The target, a putative pyridoxamine 5'-phosphate oxidase domain protein from Gordonia: MWFHFDGDTIFVISQPRAGKIKNIVSNSLVSFHLDGDGTLGNGVLTMECRAQLAPVSDTPERLTAYLSKYESRIRDALQSTPSRYADEFSEGVILTPLAIRAW

The starting design, a 73-residue minibinder: DLLAALYLRAADRAEEMLSAKAHGDRMSFAFRYRGRNVWVFARREGDRVVYSVEPEPGADIDPEEVRRRVLEN

Predicted structure:
């Protein structure tokens, strides 16, 4: 899962039609996790977060940092551009970490 | 959450996150740094996090460099 962490909050972007967007409107307490490969014998680490929806147009600094982080992957792997990617994934989500849990 | 922030800084900056575990006030995780595995063992202590950095055996990696570049603000 692609994300950017600015030291305080996690920023992700999504397609506007994604079911996760509708779920956030109804319940702003969400789980966030990164895939673990299990190499160290531990399970999945999850974080409880408070989610806030923000169109990417309202969060230009977060969007710029996110797109800069993934620019080479957007261009090389997806054969797209940061501008085209942001047009497609135009719904931003700001996650504030509240707690860590093991699964 | 201070443990979450530590993990997220590593996840944002490392080549690859490998594994993680948390229980109560303690957390451990591993990541790739300069082609080698590095472990972090952390716990909450009051209003701060205390943690150690342990590169895999034989790695020519300074734990203090990892602390500054991957784990600290």
């Amino acid at each position: 899962m692609w994300f950017h962490f600015d030291g305080d909050t996690i920023f992700v972007i999504s397609q506007p039609r994604a079911g996760k967007i509708k779920n956030i409107v109804s319940n702003s307490l969400v789980s966030f996790h990164l895939d673990g490969d299990g190499t160290l014998g531990n399970g999945v680490l999850t974080m409880e977060c408070r989610a806030q929806l923000a169109p990417v147009s309202d969060t230009p600094e977060r969007l710029t940092a996110y797109l800069s982080k993934y620019e080479s992957r957007i261009r090389d792997a997806l054969q797209s551009t940061p501008s085209r990617y942001a047009d497609e994934f135009s719904e931003g989500v700001i996650l504030t970490p509240l707690a860590i849990r093991a699964w | 959450d201070l443990l979450a922030a530590l993990y997220l800084r590593a996840a944002d900056r490392a080549e690859e996150m490998l594994s993680a575990k948390a229980h109560g006030d303690r957390m451990s995780f591993a990541f790739r740094y300069r082609g080698r595995n590095v472990w972090v063992f952390a716990r909450r202590e009051g209003d701060r996090v205390v943690y150690s950095v342990e590169p895999e055996p034989g790695a020519d990696i300074d734990p203090e460099e990892v602390r500054r570049r991957v784990l600290e603000n």

The site combines hydrophobic strand residues of the target, including Ile10, Leu45, Met47 and Ile100, with a loop bearing Phe3 and Phe5, another running from Leu34 past Asp37 to Leu40, and Lys69 on a helix. The binder meets it with its first helix and part of its sheet.

All structures and binding outcomes here are computed, and no affinity has been measured. Each step makes one or two replacements in the parent, the best design so far, and is compared with it.

What does methionine in place of Ala22, on the binder's first strand, do? Predicted affinity stays about level, and the parent is kept. The alanine only grazes target Leu45, Ile100 and Ala102. Methionine is long enough to rest against Ile100, but that added contact brings no evident benefit.

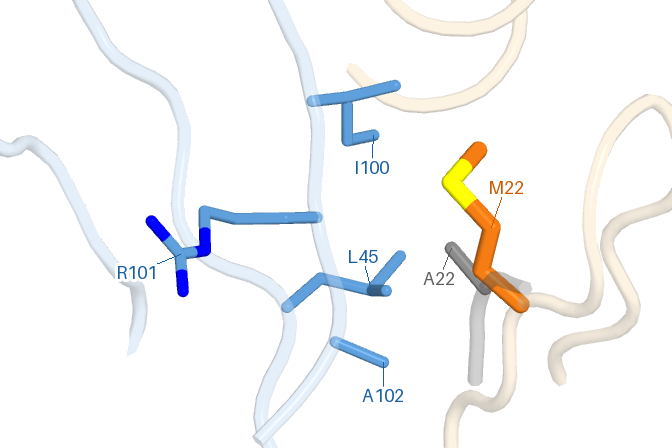
Methionine in place of Ala22 near target Leu45, Ile100 and Ala102, with the old side chain gray, the new one orange and target residues blue. In every panel, a dashed line is a polar contact in that particular model; a bond that most other predictions lack is treated as absent in the text.

And methionine in place of Asp1, at the binder's N-terminus? Predicted affinity rises, and this becomes the parent. Aspartate hardly reaches target Pro97, Leu98, Ala99 and Ile100, whereas methionine lies against that whole stretch. Binder Leu8 also picks up target Phe32. A flexible nonpolar chain probably suits this greasy strand better than a short, charged one that prefers water.

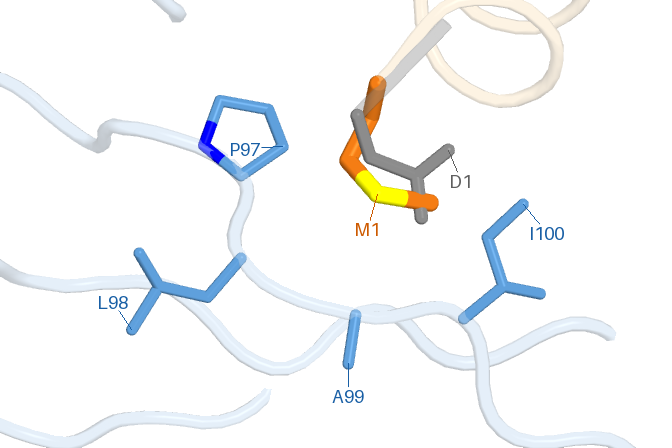
Methionine in place of Asp1, beside target Pro97, Leu98, Ala99 and Ile100.

How does tyrosine in place of Trp39, on the third strand, fare? The modelled interaction is essentially unchanged, so the parent stays. Tryptophan leans on target Leu40, while the smaller tyrosine makes no lasting contact with the target. That particular contact appears to be dispensable.

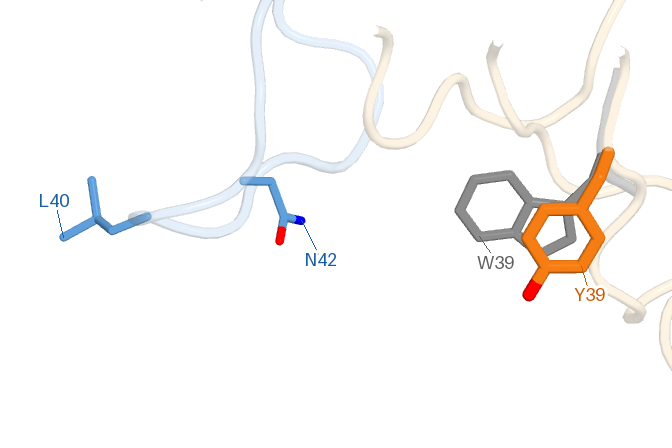
Tyrosine in place of Trp39, with target Leu40 and Asn42.

What follows from threonine in place of Asp12, on the first helix, and glutamate in place of Ala22? Predicted affinity falls sharply, no reliable bound structure emerges, and both are dropped. In the parent, Asp12 sits against target Phe5, hydrogen-bonds to its backbone and forms a salt bridge with target Lys69. Threonine cannot supply that charge, and glutamate brings one close to hydrophobic target Leu45 and Ile100. Either could be responsible.

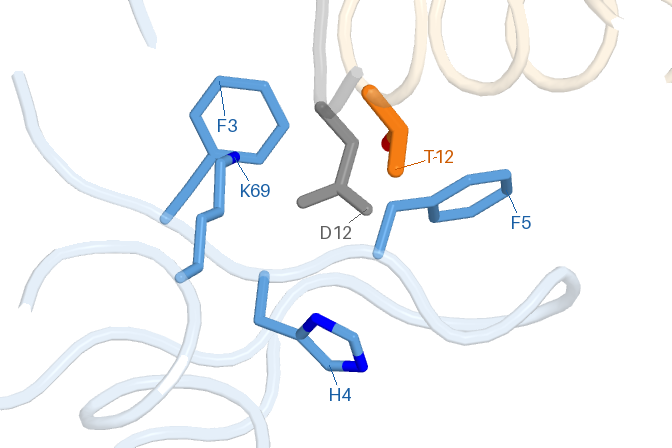
Threonine in place of Asp12, with target Phe3, His4, Phe5 and Lys69.

Does leucine in place of Met17, on the first strand, change anything? Predicted affinity is much the same, and the parent stands. Methionine only brushes target Leu34 and Asp35. Leucine settles against Leu34, but binder Leu8 loses target Phe32, so the gain and loss may cancel.

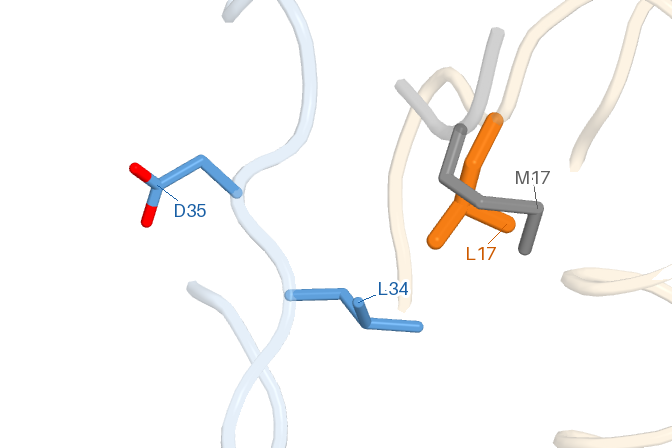
Leucine in place of Met17, near target Leu34 and Asp35.

What about arginine in place of Ser19, further along that strand? The design is far less likely to bind, by the model, and is set aside. The small serine fits against target Leu40; with arginine, the complex cannot be modelled with confidence. A long, charged side chain may simply have no room beside this target loop.

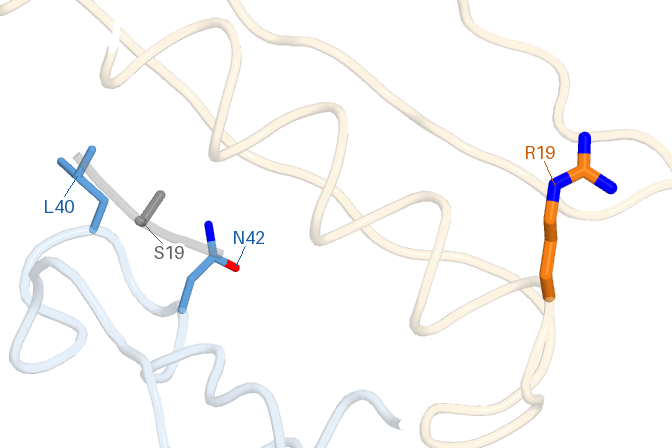
Arginine in place of Ser19, laid onto the parent's pose near target Leu40 and Asn42.

What happens with proline in place of Ala11, on the first helix, and lysine in place of Ala22? The modelled interaction gets much weaker, its geometry is uncertain, and neither is kept. Both alanines touch the target lightly, Ala11 at Phe3 and Leu34, Ala22 around Ile100. Proline lacks the backbone hydrogen that a helix needs, and lysine puts charge by a nonpolar patch, but their effects cannot be separated.

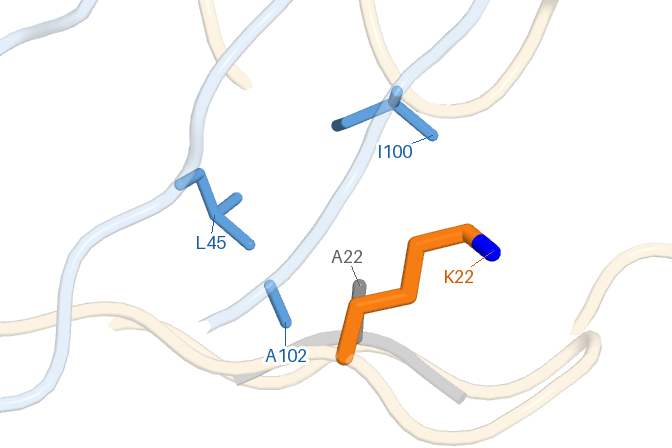
Lysine in place of Ala22, near target Leu45, Ile100 and Ala102.

How do alanine in place of Leu3, on the first helix, and asparagine in place of Ser19 perform? Predicted affinity is far lower, with no dependable binding arrangement, and the parent remains. Leu3 only skims target Ile100, while Ser19 nestles against target Leu40. Asparagine is larger than serine and could crowd the loop as arginine may have, although losing the leucine could also matter.

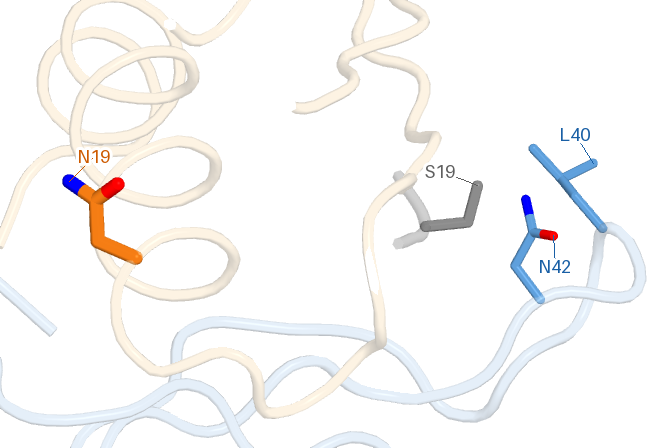
Asparagine in place of Ser19, laid onto the parent's pose near target Leu40 and Asn42.

What comes of threonine in place of Arg9, on the first helix, and proline in place of Ala22? Predicted affinity holds roughly steady, and neither is adopted. Threonine gives up most of arginine's contact with target Phe5, while proline fits against target Leu45, Ile100 and Ala102. Elsewhere binder Asp12 gains target His4, but binder Leu8 and Met27 lose target Phe32 and Leu45, respectively. Contacts seem to be traded with little net effect.

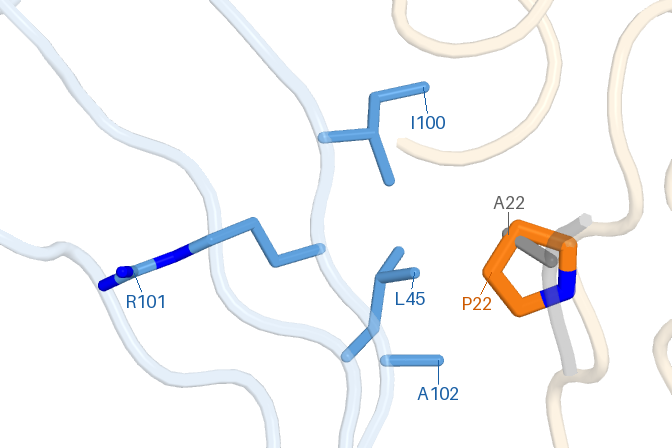
Proline in place of Ala22, with target Leu45, Ile100, Arg101 and Ala102.

What of phenylalanine in place of Leu8, on the first helix, with lysine in place of Leu18, on the first strand? This is expected to be a much weaker binder, lacks a trustworthy bound structure, and is discarded. Leu8 is enclosed by target Phe5, Ile10, Phe32 and Met47, and Leu18 rests on target Leu40. A rigid ring might overfill the first space, or a charge might spoil the second contact.

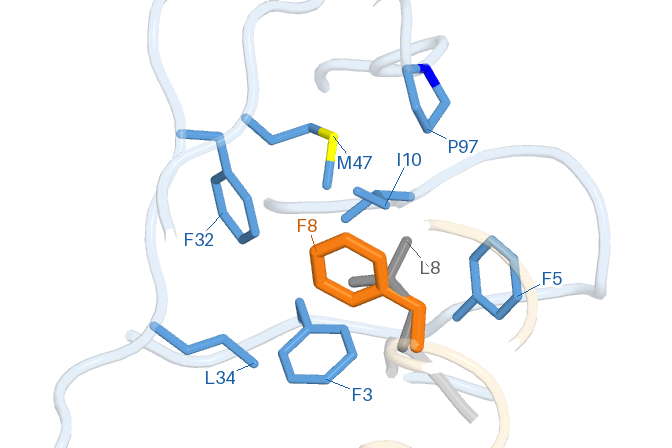
Phenylalanine in place of Leu8, among target Phe5, Ile10, Phe32, Met47 and their neighbours.

What does isoleucine in place of Ala11 do alone? Predicted affinity drops steeply, the binder cannot be placed with confidence, and alanine stays. Its light touch on target Phe3 and Leu34 evidently need not mean spare room. Isoleucine is bulkier and branches next to the backbone, so it may keep the helix from seating properly.

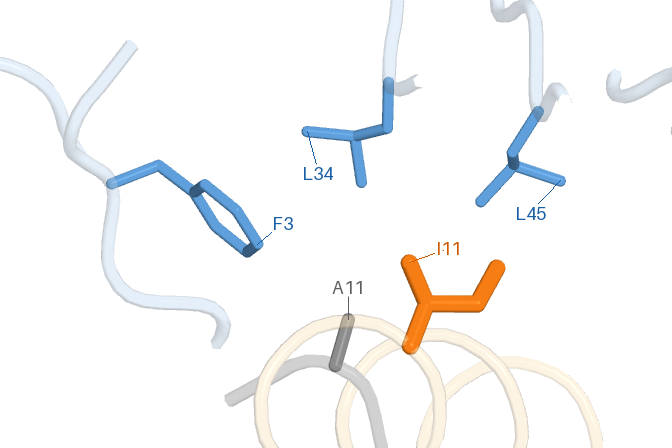
Isoleucine in place of Ala11, near target Phe3, Leu34 and Leu45.

What results from isoleucine in place of Met17 together with tyrosine in place of Trp39? The modelled interaction gets stronger, and both pass into the new parent. Isoleucine presses on target Leu34, which methionine only grazed. Tyrosine retains little of the contact with target Leu40, and binder Leu8 loses target Phe32. Tyrosine alone made no difference, which points to isoleucine or the combination. Leucine at 17 made similar contacts without benefit, so isoleucine's preference for strands may be what helps.

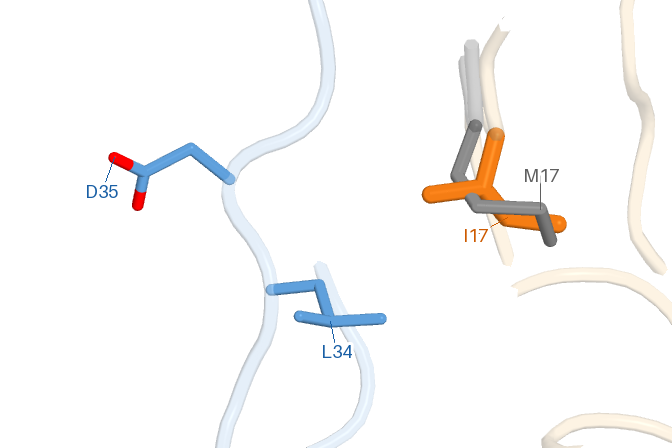
Isoleucine in place of Met17, near target Leu34 and Asp35.

How does the binder respond to glycine in place of Ser19 and arginine in place of Glu54, on the fourth strand? Predicted affinity is higher, and both are carried forward. Serine by now only brushes target Leu40 and Gly43; glycine lies lightly along target Gly36, Asp37, Thr39 and Leu40. Binder Tyr39 gains target Thr39, and binder Glu16 no longer sits near the like charge of target Asp37. Removing a side chain may let the loop settle differently. Neither residue at 54 holds a contact with the target, but an indirect contribution remains possible.

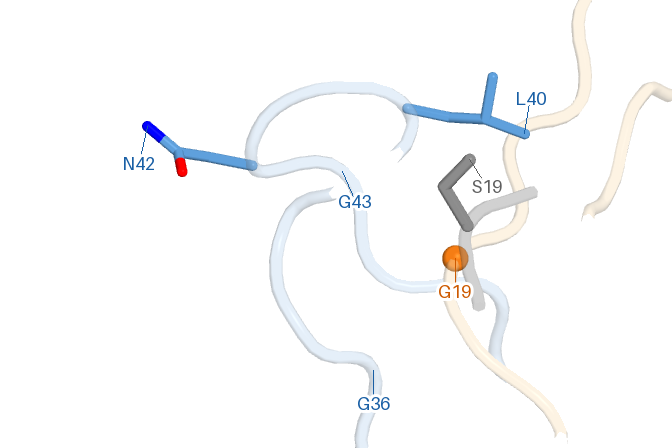
Glycine in place of Ser19, with target Gly36, Leu40, Asn42 and Gly43.

What is the effect of tryptophan in place of Leu8 and serine in place of Asp12? The design is much less likely to bind, by the model, with no convincing complex, and is dropped. Leu8 fits among target Phe5, Ile10 and Met47, where tryptophan may be too large. Asp12 links to the target's Phe5 backbone and to Lys69, and serine cannot keep the salt bridge. The loss cannot be assigned to just one replacement.

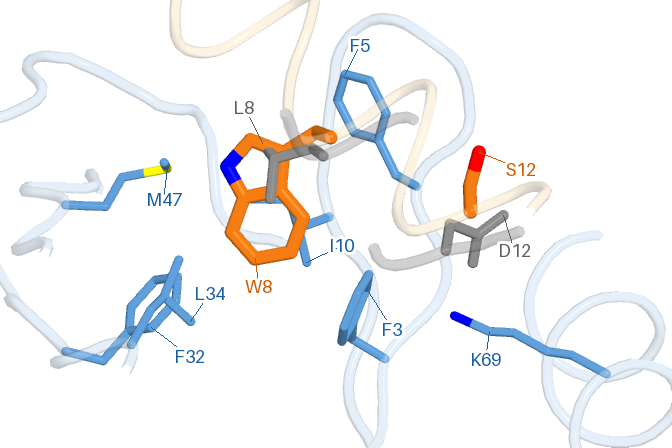
Tryptophan in place of Leu8 and serine in place of Asp12, with target residues including Phe5, Ile10, Met47 and Lys69.

What about lysine in place of Glu16, on the first strand, and alanine in place of Glu72, in a loop near the C-terminus? This is expected to be a stronger binder, and it becomes the parent. Neither position touches the target consistently, before or after, so contacts do not explain the gain. Making the binder less negative might ease its approach to target Asp35 and Asp37.

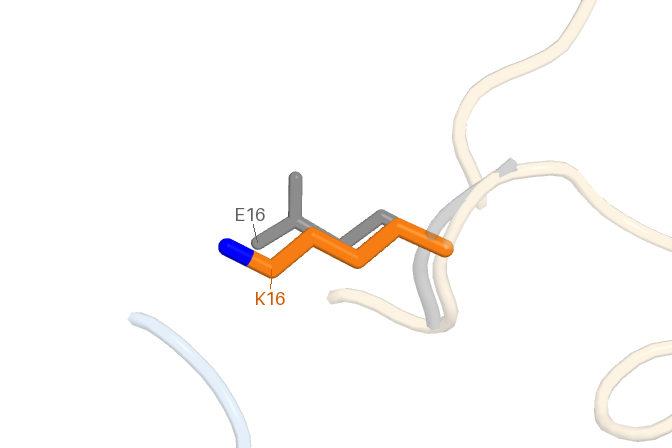
Lysine in place of Glu16, with no target residue close enough to be drawn.

How do serine in place of Ala4, on the first helix, and glutamate in place of Leu18 compare with the parent? Predicted affinity falls a long way, and neither is retained. Serine keeps alanine's contacts with target Met47 and Ile100, though it brings a hydroxyl to a nonpolar surface. Leu18 in this parent lies on target Asp37 and Thr39 and shares a backbone hydrogen bond with Asp37. Glutamate loses these and sets its negative charge near Asp37, a plausible cause, though not an isolated one.

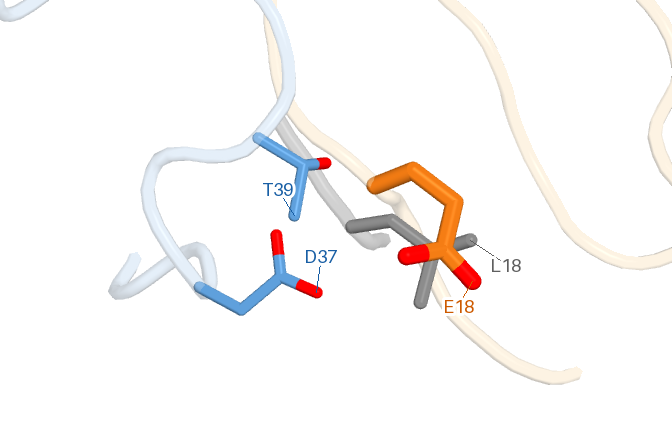
Glutamate in place of Leu18, near target Asp37 and Thr39.

What do phenylalanine in place of Leu18 and leucine in place of Ala30, on the second strand, bring? Predicted affinity is lower, so the parent stays. Both new side chains rest on target Leu40, which Ala30 barely reached, and binder Lys16 gains a salt bridge with target Asp37. However, position 18 loses its backbone bond to Asp37 and its packing on Asp37 and Thr39, while binder Ile17 leaves target Leu34. The extra bulk seems to shift the strand against the loop.

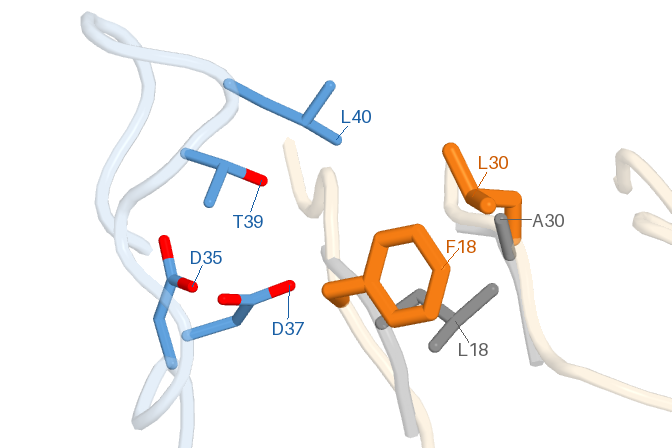
Phenylalanine in place of Leu18 and leucine in place of Ala30, with target Asp35, Asp37, Thr39 and Leu40.

Where do phenylalanine in place of Met1 and valine in place of Ala4 lead? The modelled interaction becomes far weaker, and both are left behind. Phenylalanine keeps target Pro97, Leu98 and Ala99 but loses Ile100, as does binder Met27. Valine adds target Pro97 to alanine's contacts with Met47 and Ile100, and binder Lys21 gains a hydrogen bond to the target's Leu40 backbone. The bulkier pair may disturb the fit around Ile100, though these modest shifts hardly account for so large a loss.

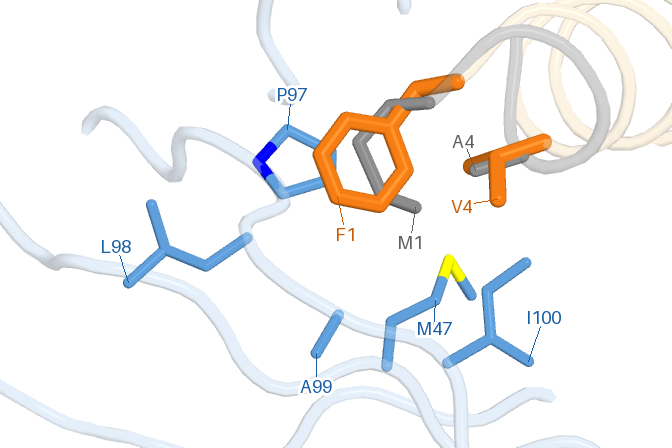
Phenylalanine in place of Met1 and valine in place of Ala4, with target Met47 and Pro97 through Ile100.

What happens with tryptophan in place of Asp12 and tryptophan in place of Met27, on the second strand? Predicted affinity falls, and the parent is kept. Trp12 spreads over target Phe3, His4, Phe5, Ala65 and Lys69 and retains a backbone hydrogen bond to Lys69, but loses the salt bridge and the bond to the Phe5 backbone. Trp27 covers target Leu45 and Ile100, as methionine did. Binder Ala11 gains a backbone bond to target Lys69, while binder Tyr7 and Ala20 lose target Leu45. The broader contact apparently fails to repay the lost polar links, the looser packing, or both.

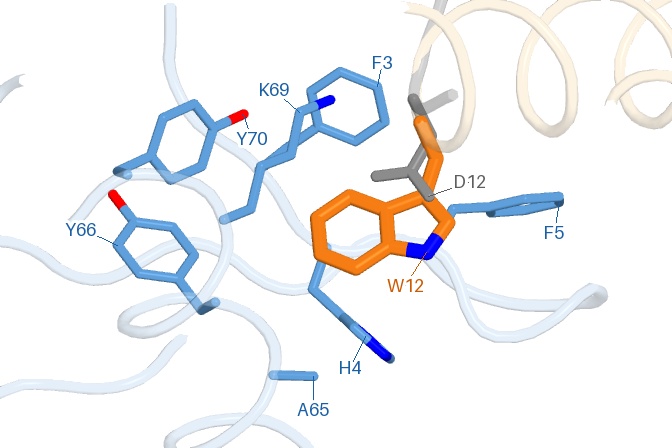
Tryptophan in place of Asp12, with target residues including Phe3, His4, Phe5, Ala65 and Lys69.

The best design overall is this one: MLLAALYLRAADRAEKILGAKAHGDRMSFAFRYRGRNVYVFARREGDRVVYSVRPEPGADIDPEEVRRRVLAN

It carries Met1, Lys16, Ile17, Gly19, Tyr39, Arg54 and Ala72. Its predicted affinity is far higher than that of the starting design, and its interface is modelled with confidence.

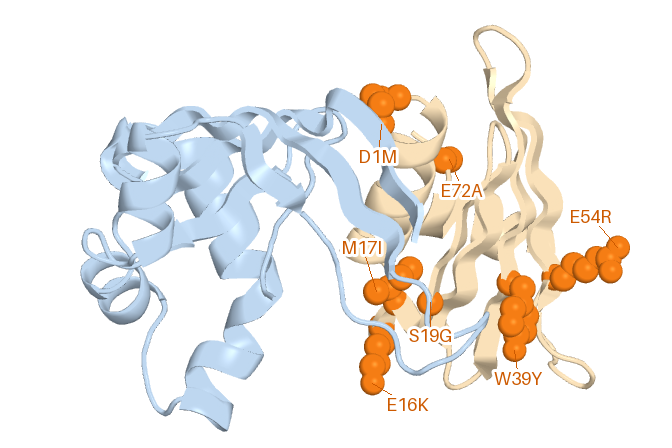
The final complex, with the target pale blue, the binder pale orange and side chains that differ from the start as orange spheres.

The predictions favor a binder that lays a closely fitted, largely nonpolar helix face on this target. Flexible Met1 covers target Pro97 through Ile100, small Ala4 meets Met47 and Ile100, Tyr7 spans Leu34, Leu45 and Met47, and Leu8 sits among Phe5, Ile10 and Met47. Binder Arg9 also rests on target Phe5, and Ala11 is best left small. Binder Asp12 supplies the polar anchor to the target's Phe5 backbone and Lys69; every design replacing it fares worse, though each carries another replacement too.

On the binder's sheet, they favor isoleucine at 17 against target Leu34, leucine at 18 with its backbone bonded to target Asp37, and minimal bulk at 19. Binder Ala20 and Met27 cover target Leu45, Met27 also reaches Ile100, and Tyr39 meets Leu40. A less negative binder surface may help as well.

The clearest things to avoid, each tested alone, are a bulky branched residue at binder position 11 and a long charged one at 19. Paired replacements also counsel against aromatic rings at 1, 8 and 18, anything larger than alanine at 4, and charge at 18 or 22.